Engineer: A leucine on the target sits between two helices of our 65-residue minibinder. The target is a lysozyme inhibitor LprI-like N-terminal domain-containing protein from Sphingomonadaceae.

Target sequence: MSLMLMLAAVSVSPDCKNTSVQAELNDCAHSEFLKADRALNAQWKTTLRLFRERSPDDEARLRAAQRAWLTFRDAECEARWPFDLGVSLDKMLHINCLTNLTIERTEMLAELAKDI

Starting binder: SEEIHQAALELINKVIFRPDDYSKEQQLQMVEDFLKALEKSDVSDADKKYYRKVAYFLYRQVLKQ

How do they fit together?

Analyst: Every structure and binding outcome here is a prediction from modeled complexes, not a measurement. That leucine is target L89. Binder helix 1 runs past it toward target L25 and the loop around C16, while helix 3 lies against target W81 and L93. Each step is compared with the parent sequence, the best design so far.

Engineer: Would F17Y make the binder a stronger or a weaker candidate?

Analyst: Weaker, the prediction says. At the end of helix 1, F17 rests against target L25, C28, A29 and E32. Tyrosine hydrogen-bonds to the A29 backbone and reaches C16, but gives up E32, and binder I16 loses target N96. Accommodating the hydroxyl may cost more than its bond returns.

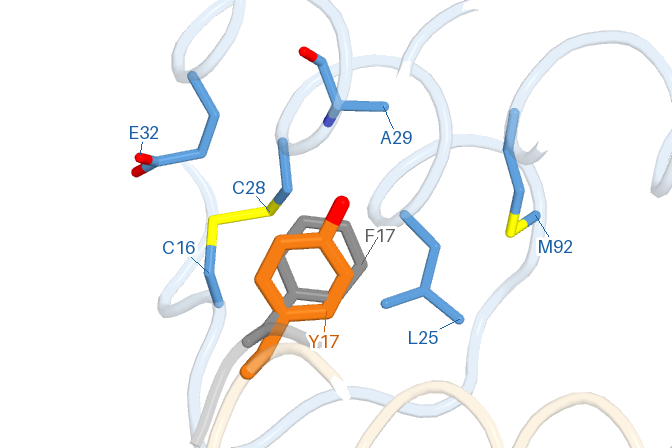
F17Y near target L25, C28 and A29, with the old side chain gray, the new one orange and target residues blue. Throughout, dashed lines are the polar contacts of just the one model drawn; a bond that most other predictions lack is treated as absent in the text.

Engineer: Does N13Q leave the target bound more firmly than the parent sequence does?

Analyst: Yes, more firmly in the model. N13, in helix 1, hydrogen-bonds to the backbone of target C16 and T19. Glutamine bonds to the C16 and K17 backbone and also leans on L25, so its extra methylene probably adds packing while keeping hold of the loop. Q13 joins the parent sequence.

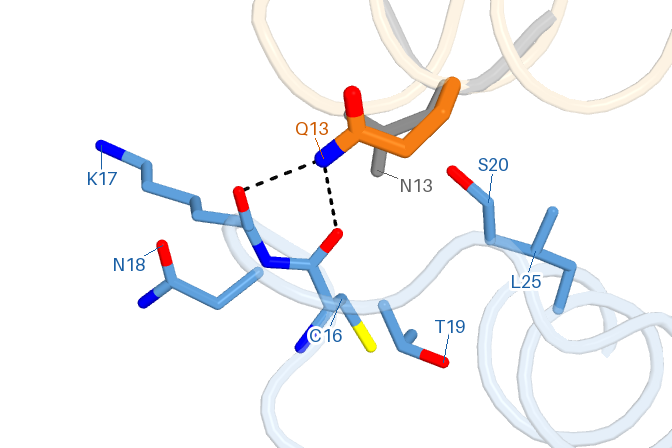
N13Q beside target C16, K17, T19 and L25.

Engineer: Is I12E neutral as far as binding goes?

Analyst: No, it's predicted to be severely detrimental. I12 nestles among target L89, M92 and L93, and with glutamate the model finds no reliable binding arrangement. Burying a charge among greasy side chains is the likely problem.

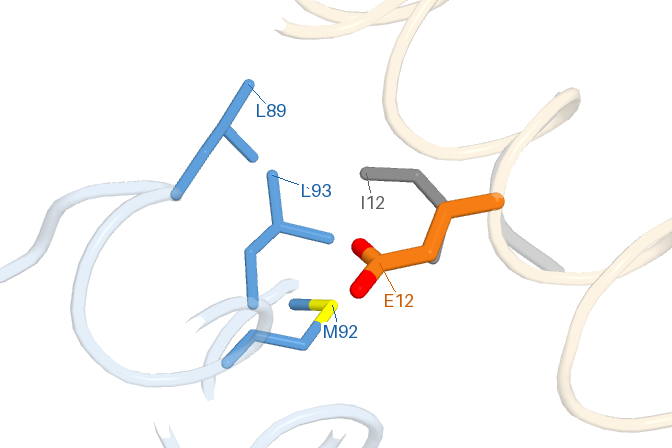
I12E laid onto the earlier design's pose, with target L89, M92 and L93.

Engineer: Would Q13N/F17Y/P19K be stronger or weaker?

Analyst: Weaker, by prediction. N13 returns to the backbone of target C16 and T19 and lets go of L25, while Y17 again bonds to A29. Loop position 19 makes no lasting contact either way. The result fits the earlier comparisons at 13 and 17, but leaves the effect of P19K unknown.

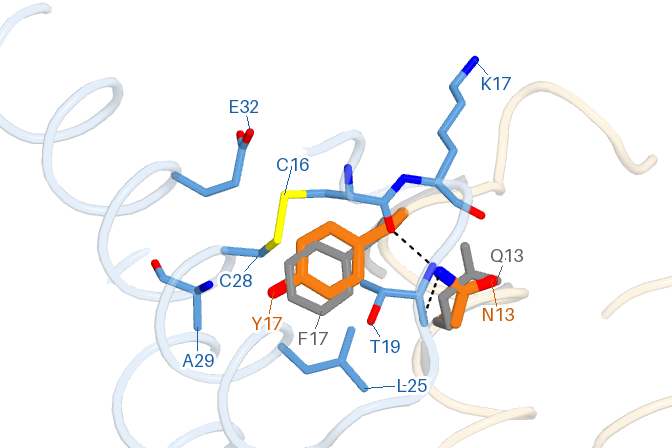
Q13N and F17Y with target C16, T19, L25 and A29.

Engineer: I'm curious whether Y50H holds the target more firmly.

Analyst: No, far less firmly in the model. Y50, in helix 3, lies against target D90 and hydrogen-bonds to both its side chain and backbone. Histidine loses the backbone bond, and binder H5 and L9 come away from target L89. The shorter ring may unsettle the fit around that leucine.

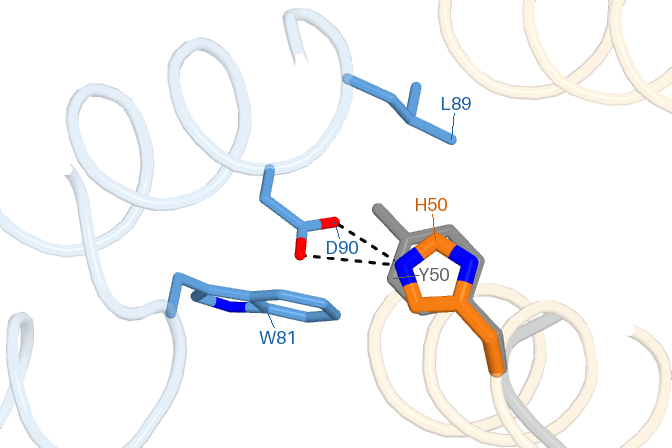
Y50H near target W81, L89 and D90.

Engineer: Is K64Y a neutral swap?

Analyst: No, it's expected to be detrimental. K64, at the end of helix 3, forms a salt bridge with target E104. Tyrosine finds no lasting partner, so the missing charge pair probably explains the loss.

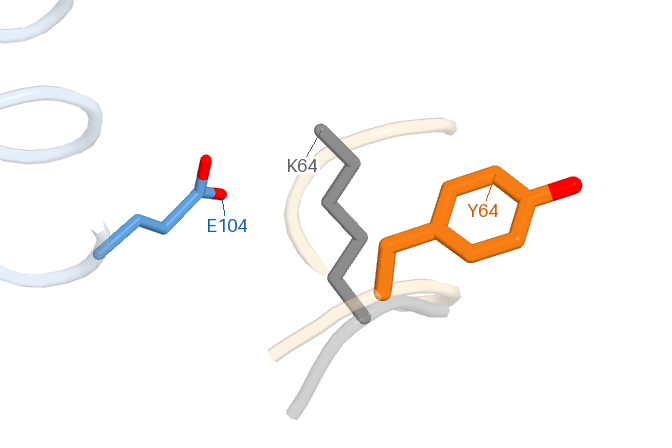
K64Y opposite target E104.

Engineer: Would R18I make a stronger or a weaker candidate?

Analyst: Neither; the prediction is about equivalent. Both side chains touch target K17 from the loop after helix 1, which suggests this contact doesn't need a charge. The parent sequence keeps R18.

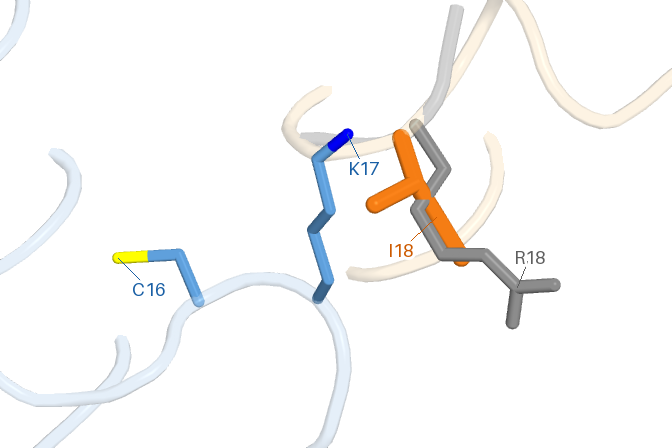
R18I beside target C16 and K17.

Engineer: Does F17T give a firmer hold?

Analyst: No, the predicted hold is far looser. Threonine touches target C16 and L25 but no longer covers C28 and A29. Binder Q13 and Y50 also lose their bonds to the backbone of target C16 and D90, respectively. With the tyrosine result, this suggests the spot prefers a large, wholly nonpolar side chain.

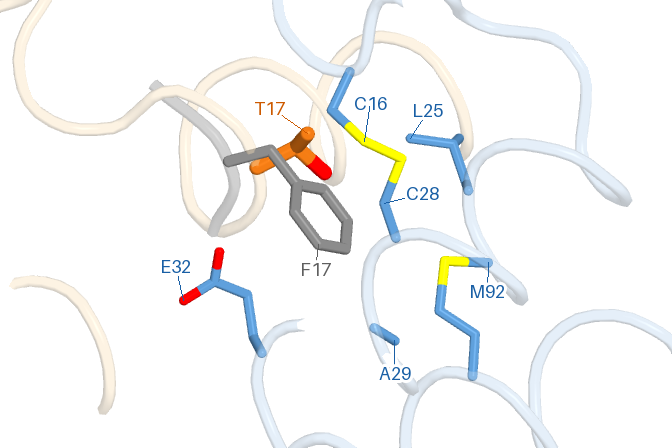
F17T with target C16, L25, C28 and A29.

Engineer: Is H5T/I16V/F57I neutral for binding?

Analyst: No, the model finds it heavily detrimental. In helix 1, T5 loses histidine's hydrogen bond to target Q22 and its contact with L89, and V16 only grazes target N96. In helix 3, I57 keeps target W81 but loses L93 and C97. All three side chains shrink, plausibly leaving gaps, but their effects can't be separated.

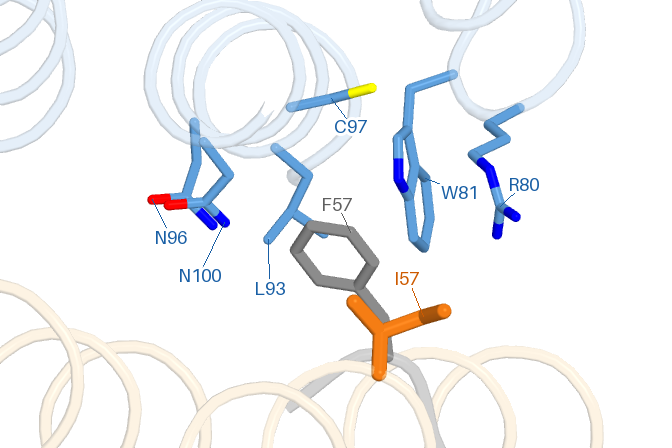
F57I near target W81, L93 and C97.

Engineer: Stronger or weaker with A37K?

Analyst: Neither, as predicted binding is about the same. Position 37 is in binder helix 2, away from the target, so the added charge has no partner there. A37 stays.

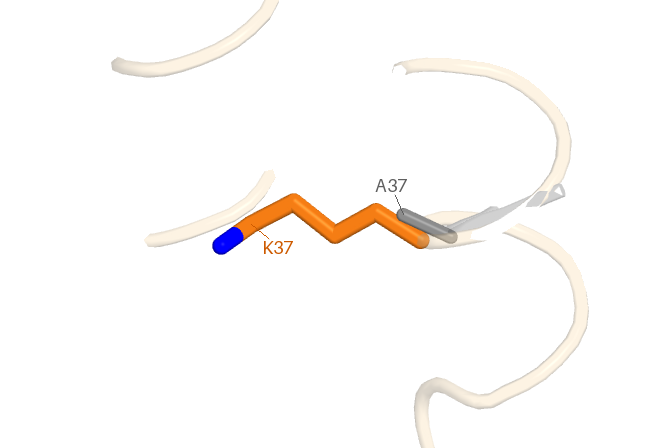
A37K, with no target residue close enough to be drawn.

Engineer: Does A8I/L9H/K64F bind more firmly than the parent sequence?

Analyst: No, it's predicted to be far weaker, with no dependable bound arrangement. In the parent sequence, A8 just brushes target L89, L9 fits against target Q22, L25 and L89, and K64 pairs with target E104. Crowding at 8, polarity at 9 and the lost charge at 64 could each contribute.

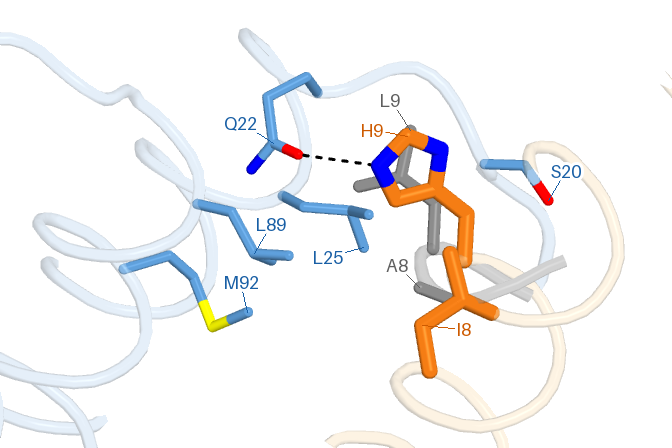
A8I and L9H near target Q22, L25 and L89.

Engineer: Is F57Y a neutral change?

Analyst: No, it's predicted to be beneficial. F57 sits against target W81, L93 and C97. Tyrosine keeps W81 and L93, touches R80, and hydrogen-bonds to N96 and the C97 backbone. The same swap fares worse at binder position 17, but here the hydroxyl apparently finds partners while the ring stays seated. Y57 joins the parent sequence.

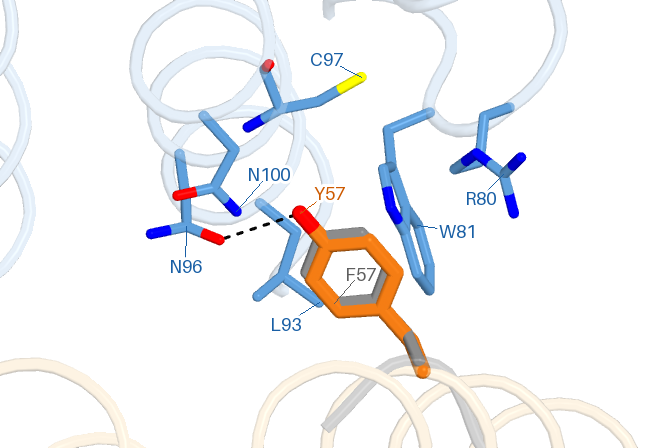
F57Y among target R80, W81, L93, N96 and C97.

Engineer: Would V62I be the stronger or the weaker candidate?

Analyst: Neither; it looks equivalent in the model. Neither side chain engages the target from this spot in helix 3, and the parent sequence keeps V62.

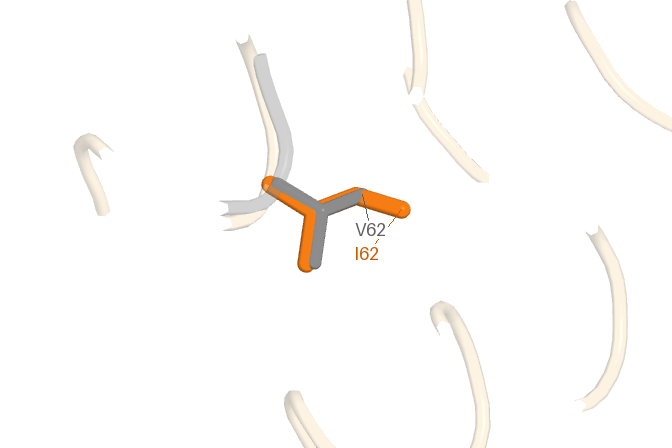
V62I, with no target residue near enough to be shown.

Engineer: Does Y22F/Y56N/Q61L leave the target bound more firmly?

Analyst: Yes, more firmly by prediction. Binder positions 22, in a loop, and 56, in helix 3, stay clear of the target before and after. Q61 hydrogen-bonds to target N100, whereas leucine merely skims N96 and N100. The contacts don't explain the gain, and no single swap can take credit. All three enter the parent sequence.

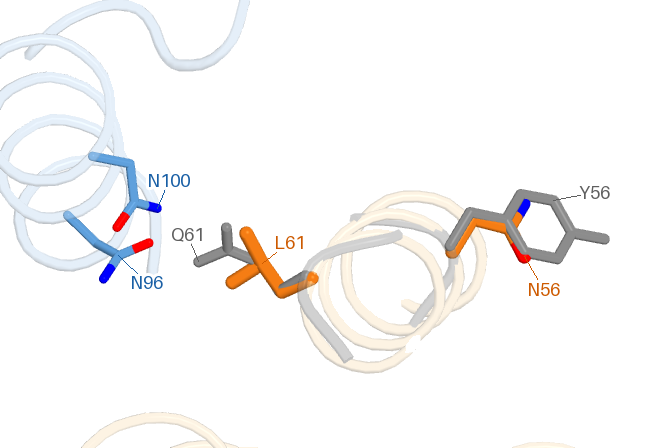
Y56N and Q61L, with target N96 and N100.

Engineer: Is R60Q neutral for binding?

Analyst: Yes, about neutral in the model. R60, in helix 3, sits near target R80, another positive charge. Glutamine removes that pairing and gains no contact, so any repulsion seems to cost little. R60 stays.

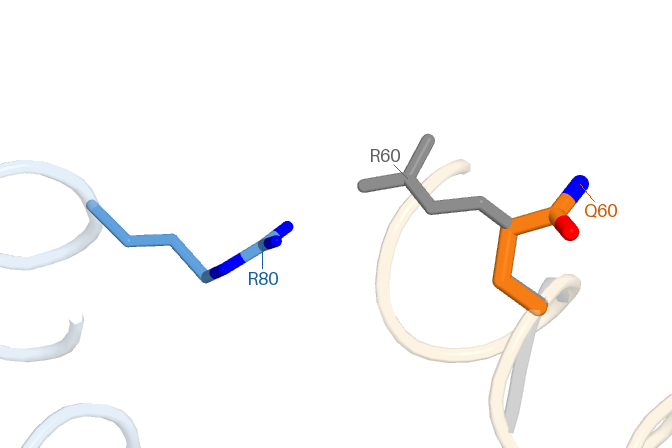
R60Q near target R80.

Engineer: Would K53E make a stronger or a weaker candidate?

Analyst: Weaker, the model suggests. K53, in helix 3, lies along target W81 and hydrogen-bonds to the R80 backbone. Glutamate hardly reaches W81 and loses the bond. It is shorter and cannot donate to a backbone carbonyl, which probably accounts for the drop.

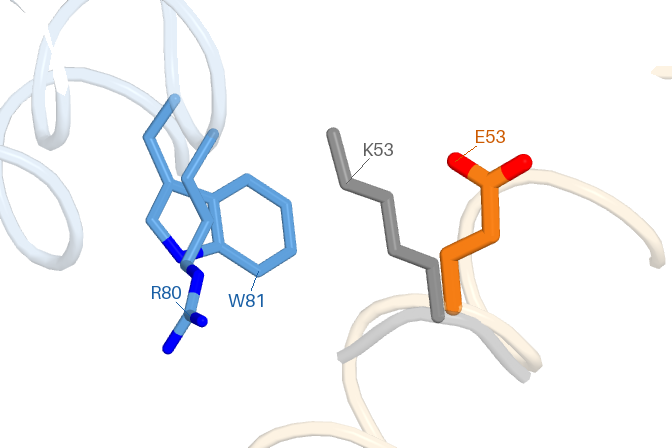
K53E beside target R80 and W81.

Engineer: Which design comes out best overall?

Analyst: The one carrying N13Q/Y22F/Y56N/F57Y/Q61L. It is predicted to bind far better than the start, with a confidently modeled interface.

Final binder: SEEIHQAALELIQKVIFRPDDFSKEQQLQMVEDFLKALEKSDVSDADKKYYRKVANYLYRLVLKQ

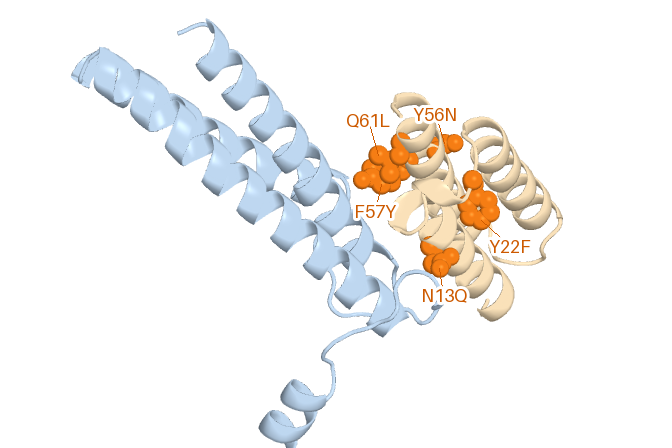
The final complex, with the target pale blue, the binder pale orange and side chains that differ from the start as orange spheres.

Engineer: So what does this target want from a binder?

Analyst: The predictions favor a nonpolar center around target L89, M92 and L93, covered by binder L9, I12, Y51 and V54, though of these only I12 is swapped alone. They also favor phenylalanine at binder position 17, over target L25, C28 and A29.

Around that center, they favor polar groups with the reach to meet a partner: binder Q13 to the backbone of target C16 and K17, Y50 to target D90, and Y57 to target N96, with its ring on W81 and L93. Lysines suit binder position 53, by target R80 and W81, and position 64, opposite target E104. Binder positions 18, 37, 60 and 62 tolerate the swaps tried.

The predictions argue against glutamate at 12 or 53, threonine or tyrosine at 17, histidine at 50, losing the charge at 64, and shrinking several interface side chains at once. An added hydrogen bond seems to pay best when the surrounding packing survives.